The target is actin related protein 2/3 complex subunit 1A.

Target sequence: MSLHQFLLEPITCHAWNRDRTQIALSPNNHEVHIYKKNGSQWTKAHELKEHNGHITGIDWAPKSNRIVTCGADRNAYVWSQKDGIWKPTLVILRINRAATFVKWSPLENKFAVGSGARLISVCYFESENDWWVSKHIKKLIRSTVLSLDWHPNNVLLAAGSCDFKCRVFSAYIKEVDEKPASTPWGSKMPFGQLMSEFGGSGTGGWVHGVSFSASGNRLAWISHDSTVSVADASKSVQHLGGRGGRSLSSRPAWSIE

Starting minibinder: MLEKILPDGTKIILEELERMPKAVTLRVTVINGDGDKKDLVVKIPFSNLGDVSDKEDNQIIIAMRLSNGRVVDITITKEEVEGKWQN

Predicted complex (target, then binder):
Amino acid sequence: MSLHQFLLEPITCHAWNRDRTQIALSPNNHEVHIYKKNGSQWTKAHELKEHNGHITGIDWAPKSNRIVTCGADRNAYVWSQKDGIWKPTLVILRINRAATFVKWSPLENKFAVGSGARLISVCYFESENDWWVSKHIKKLIRSTVLSLDWHPNNVLLAAGSCDFKCRVFSAYIKEVDEKPASTPWGSKMPFGQLMSEFGGSGTGGWVHGVSFSASGNRLAWISHDSTVSVADASKSVQHLGGRGGRSLSSRPAWSIE
Amino acid sequence: MLEKILPDGTKIILEELERMPKAVTLRVTVINGDGDKKDLVVKIPFSNLGDVSDKEDNQIIIAMRLSNGRVVDITITKEEVEGKWQN
Repeated sequence: MSLHQFLLEPITCHAWNRDRTQIALSPNNHEVHIYKKNGSQWTKAHELKEHNGHITGIDWAPKSNRIVTCGADRNAYVWSQKDGIWKPTLVILRINRAATFVKWSPLENKFAVGSGARLISVCYFESENDWWVSKHIKKLIRSTVLSLDWHPNNVLLAAGSCDFKCRVFSAYIKEVDEKPASTPWGSKMPFGQLMSEFGGSGTGGWVHGVSFSASGNRLAWISHDSTVSVADASKSVQHLGGRGGRSLSSRPAWSIE
Repeated sequence: MLEKILPDGTKIILEELERMPKAVTLRVTVINGDGDKKDLVVKIPFSNLGDVSDKEDNQIIIAMRLSNGRVVDITITKEEVEGKWQN
């Protein structure tokens, strides 16, 4: 059975709400459309029309029910629903290239935006001033950031880049974060600190997916060279079938997580 | 109030609406040669421009879509956010 593409635009990004009764998606344009499940059917309930360029990322915060969007217009918007209407708040990312990816932190008081500006914008909410502030992680990043995931501690942030690297940074924001407990990734976590870097010397592929395990102690990433790699922060080497020892390697591990 | 004119004749007007110890609120108005006009109000925390070690970190770029579909990029420098209007 073939797909009837003339009925739908290509979808560039999407996000589900907590119970998967609603989906936010972008049909390859500057709009975000929200669909609600009504019985056996999906109906378009809302259109979010603030971006001035192609939508490149959407994330739906399950607890606060807020949506964050980012786009080729180099902006992000945080959307809050009030009285059945989604209201946007512009968040200025201070980037000169398109945004590529956005992700809420676990506590939803922060989000991170990847971009072609070879940096990560970490945005946090200052409740006493009722505004969003953005800070940059840019050291060591040599190319576009395509993928992001937050550690469960709400501080550490994994980033996948077109420079073939998967990195773990600290996104500690002293204004809104409690001092984090020590982790197997490290104990000192000032904002912007590189905690780990993976990606083999001489092997390459854009890292377009990263994910922490539920405990935060393992990190998986996928690349355009068709590999899936896993690192365990309590160990220096991840090896298919090998879990123990203090054997050391600079090469990324491979396993399915 | 600051006025900038782009090479194609597009006018950008920055108007300070409110200045607080930690932020400024600006109205940004874009007027093209056809008289098509759009504005927005943006609140800019000064902490967004904290480290001056990189000039790209010390400016804000806002894209605005006009009613005719044209997108205009507006750059606001740290000096302009701080009220240091240079002609």

All structures here are computed, and every effect on binding is a prediction drawn from the modelled interface rather than a measurement.

## Step 1

Problem: Binder Asn48, in a loop, hydrogen-bonds to target Arg94 and Ser134 and touches Val133. Binder Ala63, on strand 5, meets target Asn52 and Asp73. What does Asn48Leu + Ala63Glu do?

Solution: The pair underperforms the starting design in silico and is dropped. The binder can no longer be placed reliably. Glutamate may be repelled by target Asp73, although this step alone cannot separate the replacements.

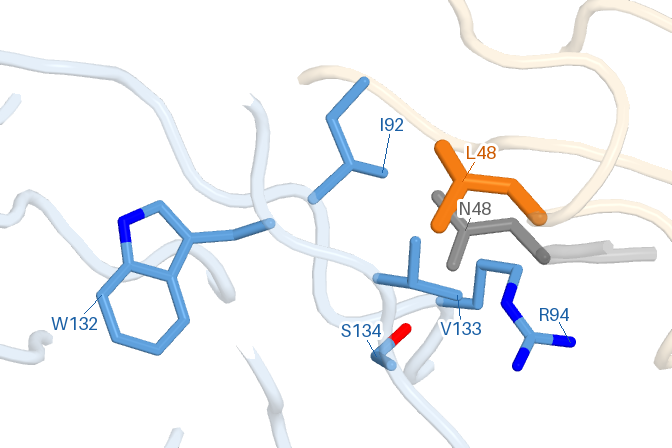
Asn48Leu near target Ile92, Arg94, Val133 and Ser134, with the old side chain gray, the new one orange and target residues blue. Throughout, dashed lines are the polar contacts of just the one model drawn; the text follows the consensus of the predictions, so the two can differ.

## Step 2

Problem: Binder Asp54 forms a salt bridge from its loop to target Lys138. How does the longer side chain of Asp54Glu fare?

Solution: It is predicted to be tolerated, with no real change, and is not kept. Glu54 makes the same bridge, suggesting that either acid can reach the flexible lysine.

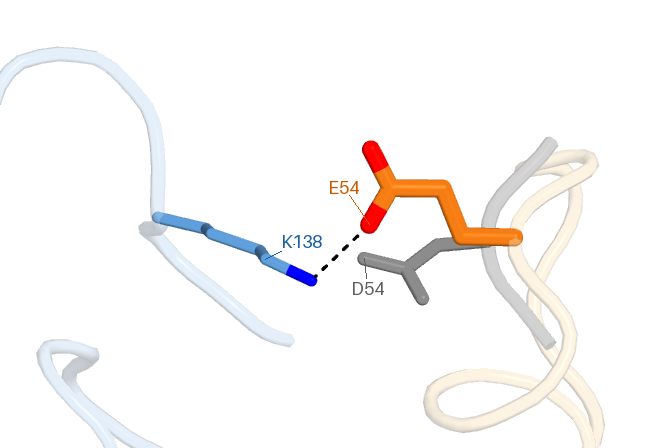
Asp54Glu beside target Lys138.

## Step 3

Problem: On strand 5, binder Arg65 lies against target His30 and Asn52, and its backbone hydrogen-bonds to the latter. What follows when Arg65Glu reverses the charge?

Solution: The result is a predicted loss, so arginine stays. No dependable bound arrangement emerges. The shorter, acidic side chain may fit these target loops less well.

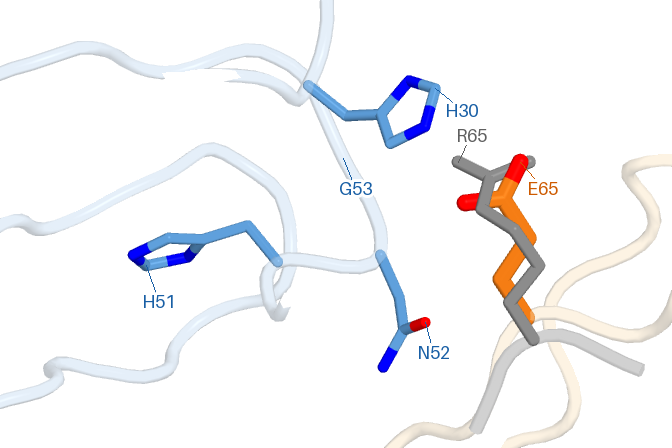
Arg65Glu laid onto the earlier design's pose, with target His30, His51, Asn52 and Gly53.

## Step 4

Problem: Binder Pro45, on strand 4, rests against target Trp131 and Val133. How does Pro45Leu compare?

Solution: This variant is expected to be a weaker binder and is set aside. Its position on the target is uncertain. Leucine is also nonpolar, so proline's compact shape or its restraint on the backbone may be what counts.

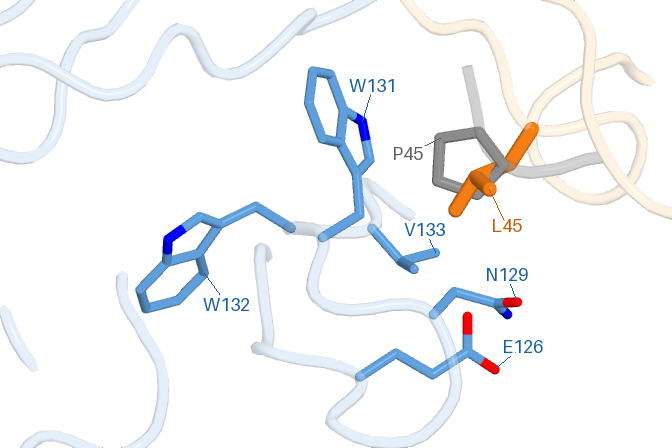
Pro45Leu among target Glu126, Asn129, Trp131, Trp132 and Val133.

## Step 5

Problem: Arg65Gln puts a neutral amide where the binder's arginine contacts target His30 and Asn52. What is the effect?

Solution: It scores below the starting design, which remains the best design so far. Its contacts cannot be assigned with confidence. Since neither glutamate nor glutamine substitutes, arginine's reach or positive charge probably matters.

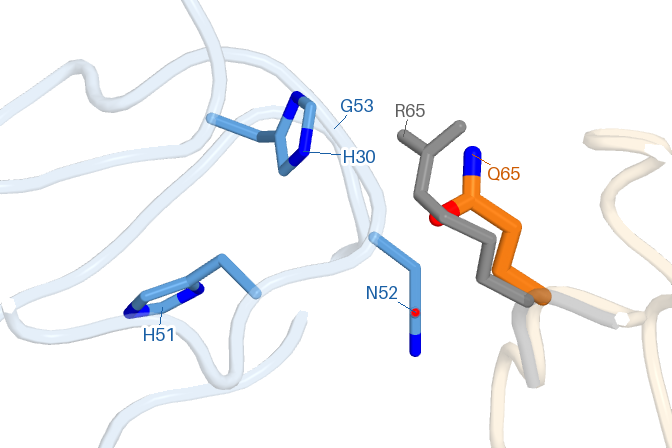
Arg65Gln near target His30, His51, Asn52 and Gly53.

## Step 6

Problem: Binder Asn48 contacts target Arg94, Val133 and Ser134, while binder Ala63 contacts target Asn52 and Asp73. What happens with Asn48Leu + Ala63Asn?

Solution: The predicted gain is large, and both replacements are carried forward. Leu48 nestles against target Ile92, Val133 and Ser134, keeping its backbone hydrogen bond to Arg94. Asn63 hydrogen-bonds to target Asn52 and the backbone of target Asp73. Binder Val42 leaves target Ile92, and binder Arg65 loses its backbone bond to Asn52.

Leucine plausibly suits a nonpolar patch and asparagine a polar one. Comparison with step 1 favors asparagine over glutamate at position 63, but leucine's own contribution is not isolated.

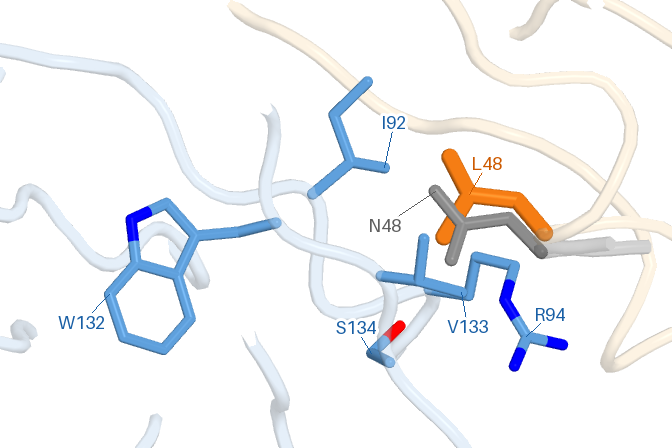
Asn48Leu with target Ile92, Arg94, Trp132, Val133 and Ser134.

## Step 7

Problem: The binder's own Asp73, on strand 6, forms a salt bridge with target Arg74. What does Asp73Gln change?

Solution: It is predicted to be damaging, and aspartate is retained. Gln73 hydrogen-bonds to Arg74, probably a poor exchange for paired charges. Binder Asn63 and Val71 also lose contact with target Asn52.

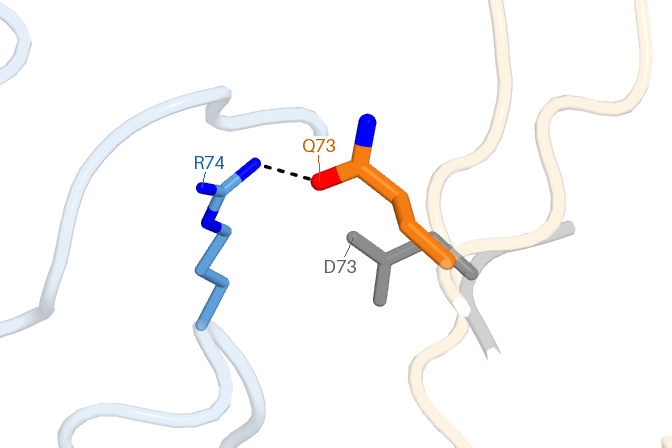
Binder Asp73Gln beside target Arg74.

## Step 8

Problem: Binder Asn63 hydrogen-bonds to target Asn52 and the backbone of target Asp73. How does the aromatic replacement Asn63Tyr fare?

Solution: It scores far below the best design so far and is discarded. The modelled complex is too uncertain to interpret, but the ring may be too bulky to reproduce asparagine's close polar fit.

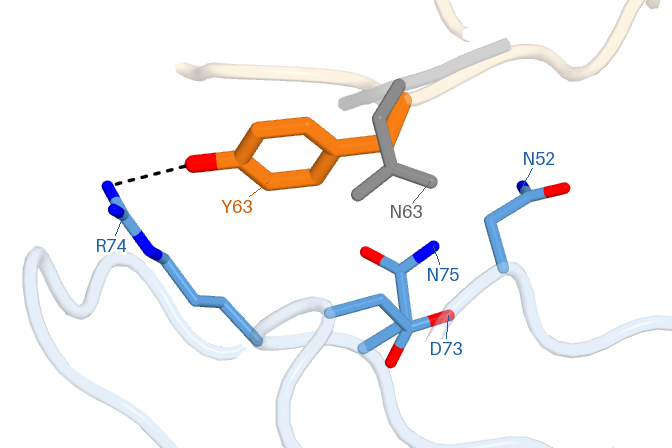
Asn63Tyr with target Asn52, Asp73, Arg74 and Asn75.

## Step 9

Problem: Binder Ala23, on strand 3, touches target Trp131. What comes of enlarging it through Ala23Phe?

Solution: The variant outperforms the best design so far in silico and takes its place. Phe23 contacts the same tryptophan, and its ring likely covers more of that broad, flat side chain than a methyl group can.

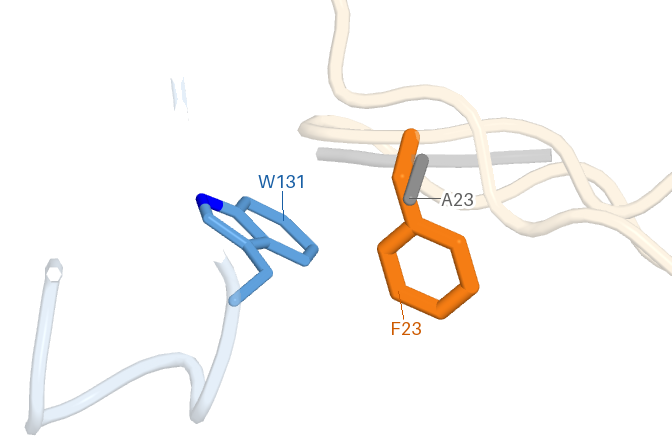
Ala23Phe beside target Trp131.

## Step 10

Problem: Binder Ile61, on strand 5, sits against target Asn96. What is the effect of Ile61Tyr?

Solution: This design is expected to be a stronger binder, so Tyr61 is kept. It spreads across target Arg94, Ile95 and Asn96. Broader coverage of this loop seems to outweigh the costs: binder Asp57 loses its hydrogen bond to target His136, and binder Ile60 parts from target Arg94.

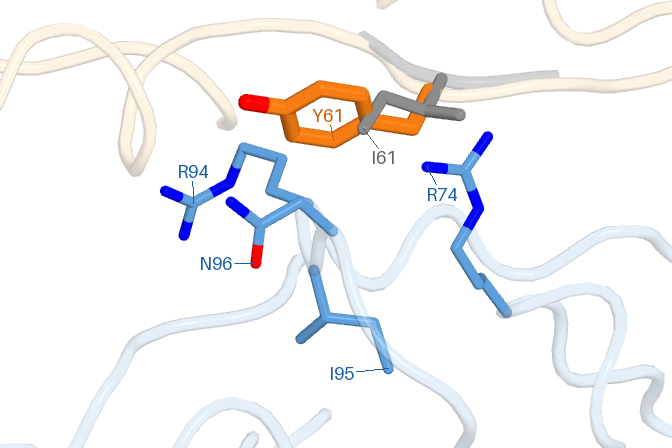
Ile61Tyr with target Arg74, Arg94, Ile95 and Asn96.

## Step 11

Problem: Asn63Leu swaps the binder amide that bonds to target Asn52 and Asp73 for a nonpolar group of similar size. How does it compare?

Solution: It underperforms in silico, and Asn63 stays. Leu63 lies against target Asp73 and Arg74 and bonds to Asn52 through its backbone. Binder Lys38 and Arg65 gain hydrogen bonds to Asn52, while binder Val71 loses contact with it. These gains apparently cannot make up for the amide's hydrogen bonds.

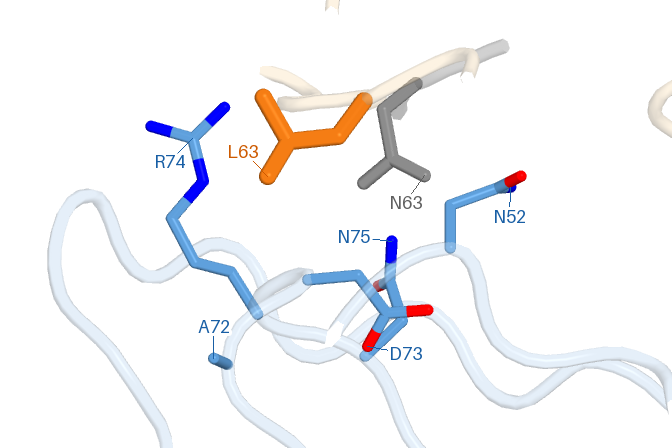
Asn63Leu among target Asn52, Asp73, Arg74 and Asn75.

## Step 12

Problem: Binder Lys43, on strand 4, runs alongside target Trp131. What does Lys43Phe bring?

Solution: It brings a predicted loss and is not adopted. Phe43 still touches Trp131, so the contacts do not explain the difference.

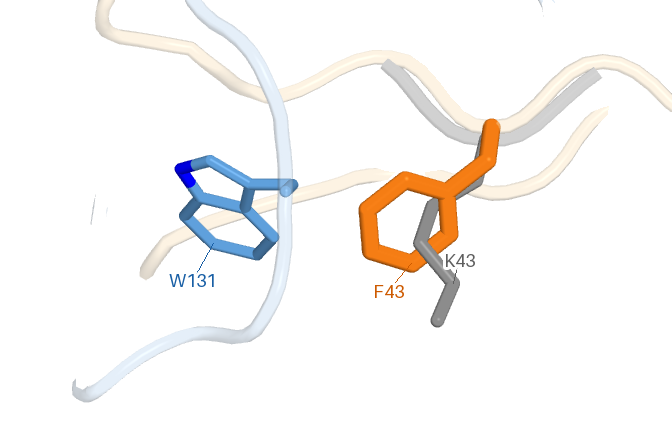
Lys43Phe beside target Trp131.

## Step 13

Problem: Lys43Trp places a larger ring system where the binder's lysine meets target Trp131. What is the result?

Solution: The replacement is predicted to be highly damaging, so lysine remains. Trp43 loses Trp131 and only grazes target Ile92. Binder Asp51 and Ile60 pick up contacts with target Arg94, and binder Val52 with target His136. The bulky ring may shift the binder into a less favorable fit.

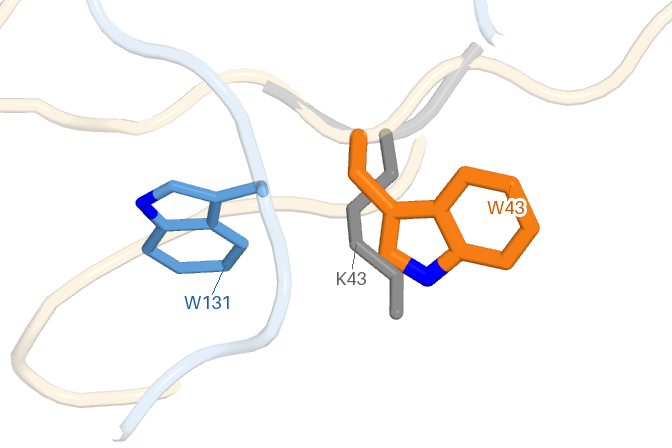
Lys43Trp shown with target Trp131.

## Step 14

Problem: Binder Asn58, in a loop, just brushes target Arg94. What does Asn58Thr do?

Solution: It scores about level with the best design so far and is not carried forward. Thr58 has no consistent target partner, and binder Arg65 no longer rests against target Asn52. Position 58 probably contributes little.

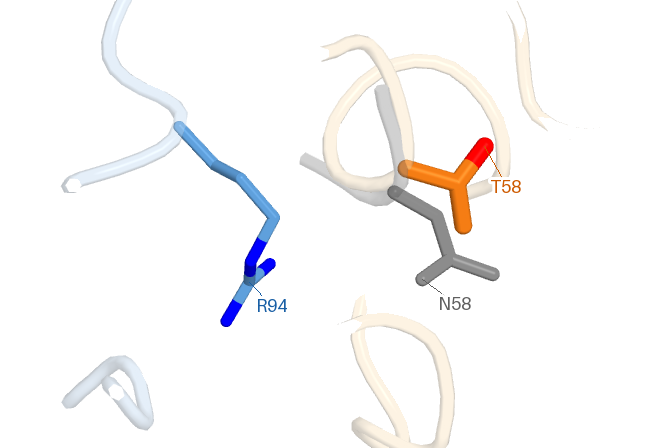
Asn58Thr near target Arg94.

## What this target wants

The best design overall carries Ala23Phe + Asn48Leu + Ile61Tyr + Ala63Asn. Its interface is confidently modelled, and it is expected to be a much stronger binder than the starting design.

Final sequence: MLEKILPDGTKIILEELERMPKFVTLRVTVINGDGDKKDLVVKIPFSLLGDVSDKEDNQIYINMRLSNGRVVDITITKEEVEGKWQN

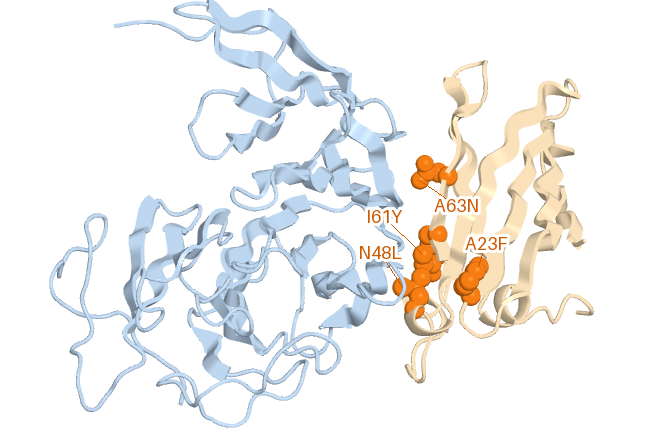
The whole final complex, with the target pale blue, the binder pale orange and side chains that differ from the start as orange spheres.

The predictions favor nonpolar and aromatic coverage by the binder: Phe23 on target Trp131, Tyr61 along target Arg94 to Asn96, and Leu48 against target Ile92 and Val133, though leucine is only tested alongside another replacement.

On the polar side, they favor a small neutral amide at binder position 63, arginine at 65 beside target His30 and Asn52, and an acid at 73 facing target Arg74. Either acid serves at binder position 54, which joins binder Asp57 in pairing with target Lys138.

They disfavor glutamate, leucine and especially tyrosine at binder position 63, glutamate or glutamine at 65, and glutamine at 73. Around target Trp131, the value of added bulk depends on where it sits: a ring is predicted to be advantageous at binder position 23, while lysine is preferred to a ring at 43 and proline to leucine at 45.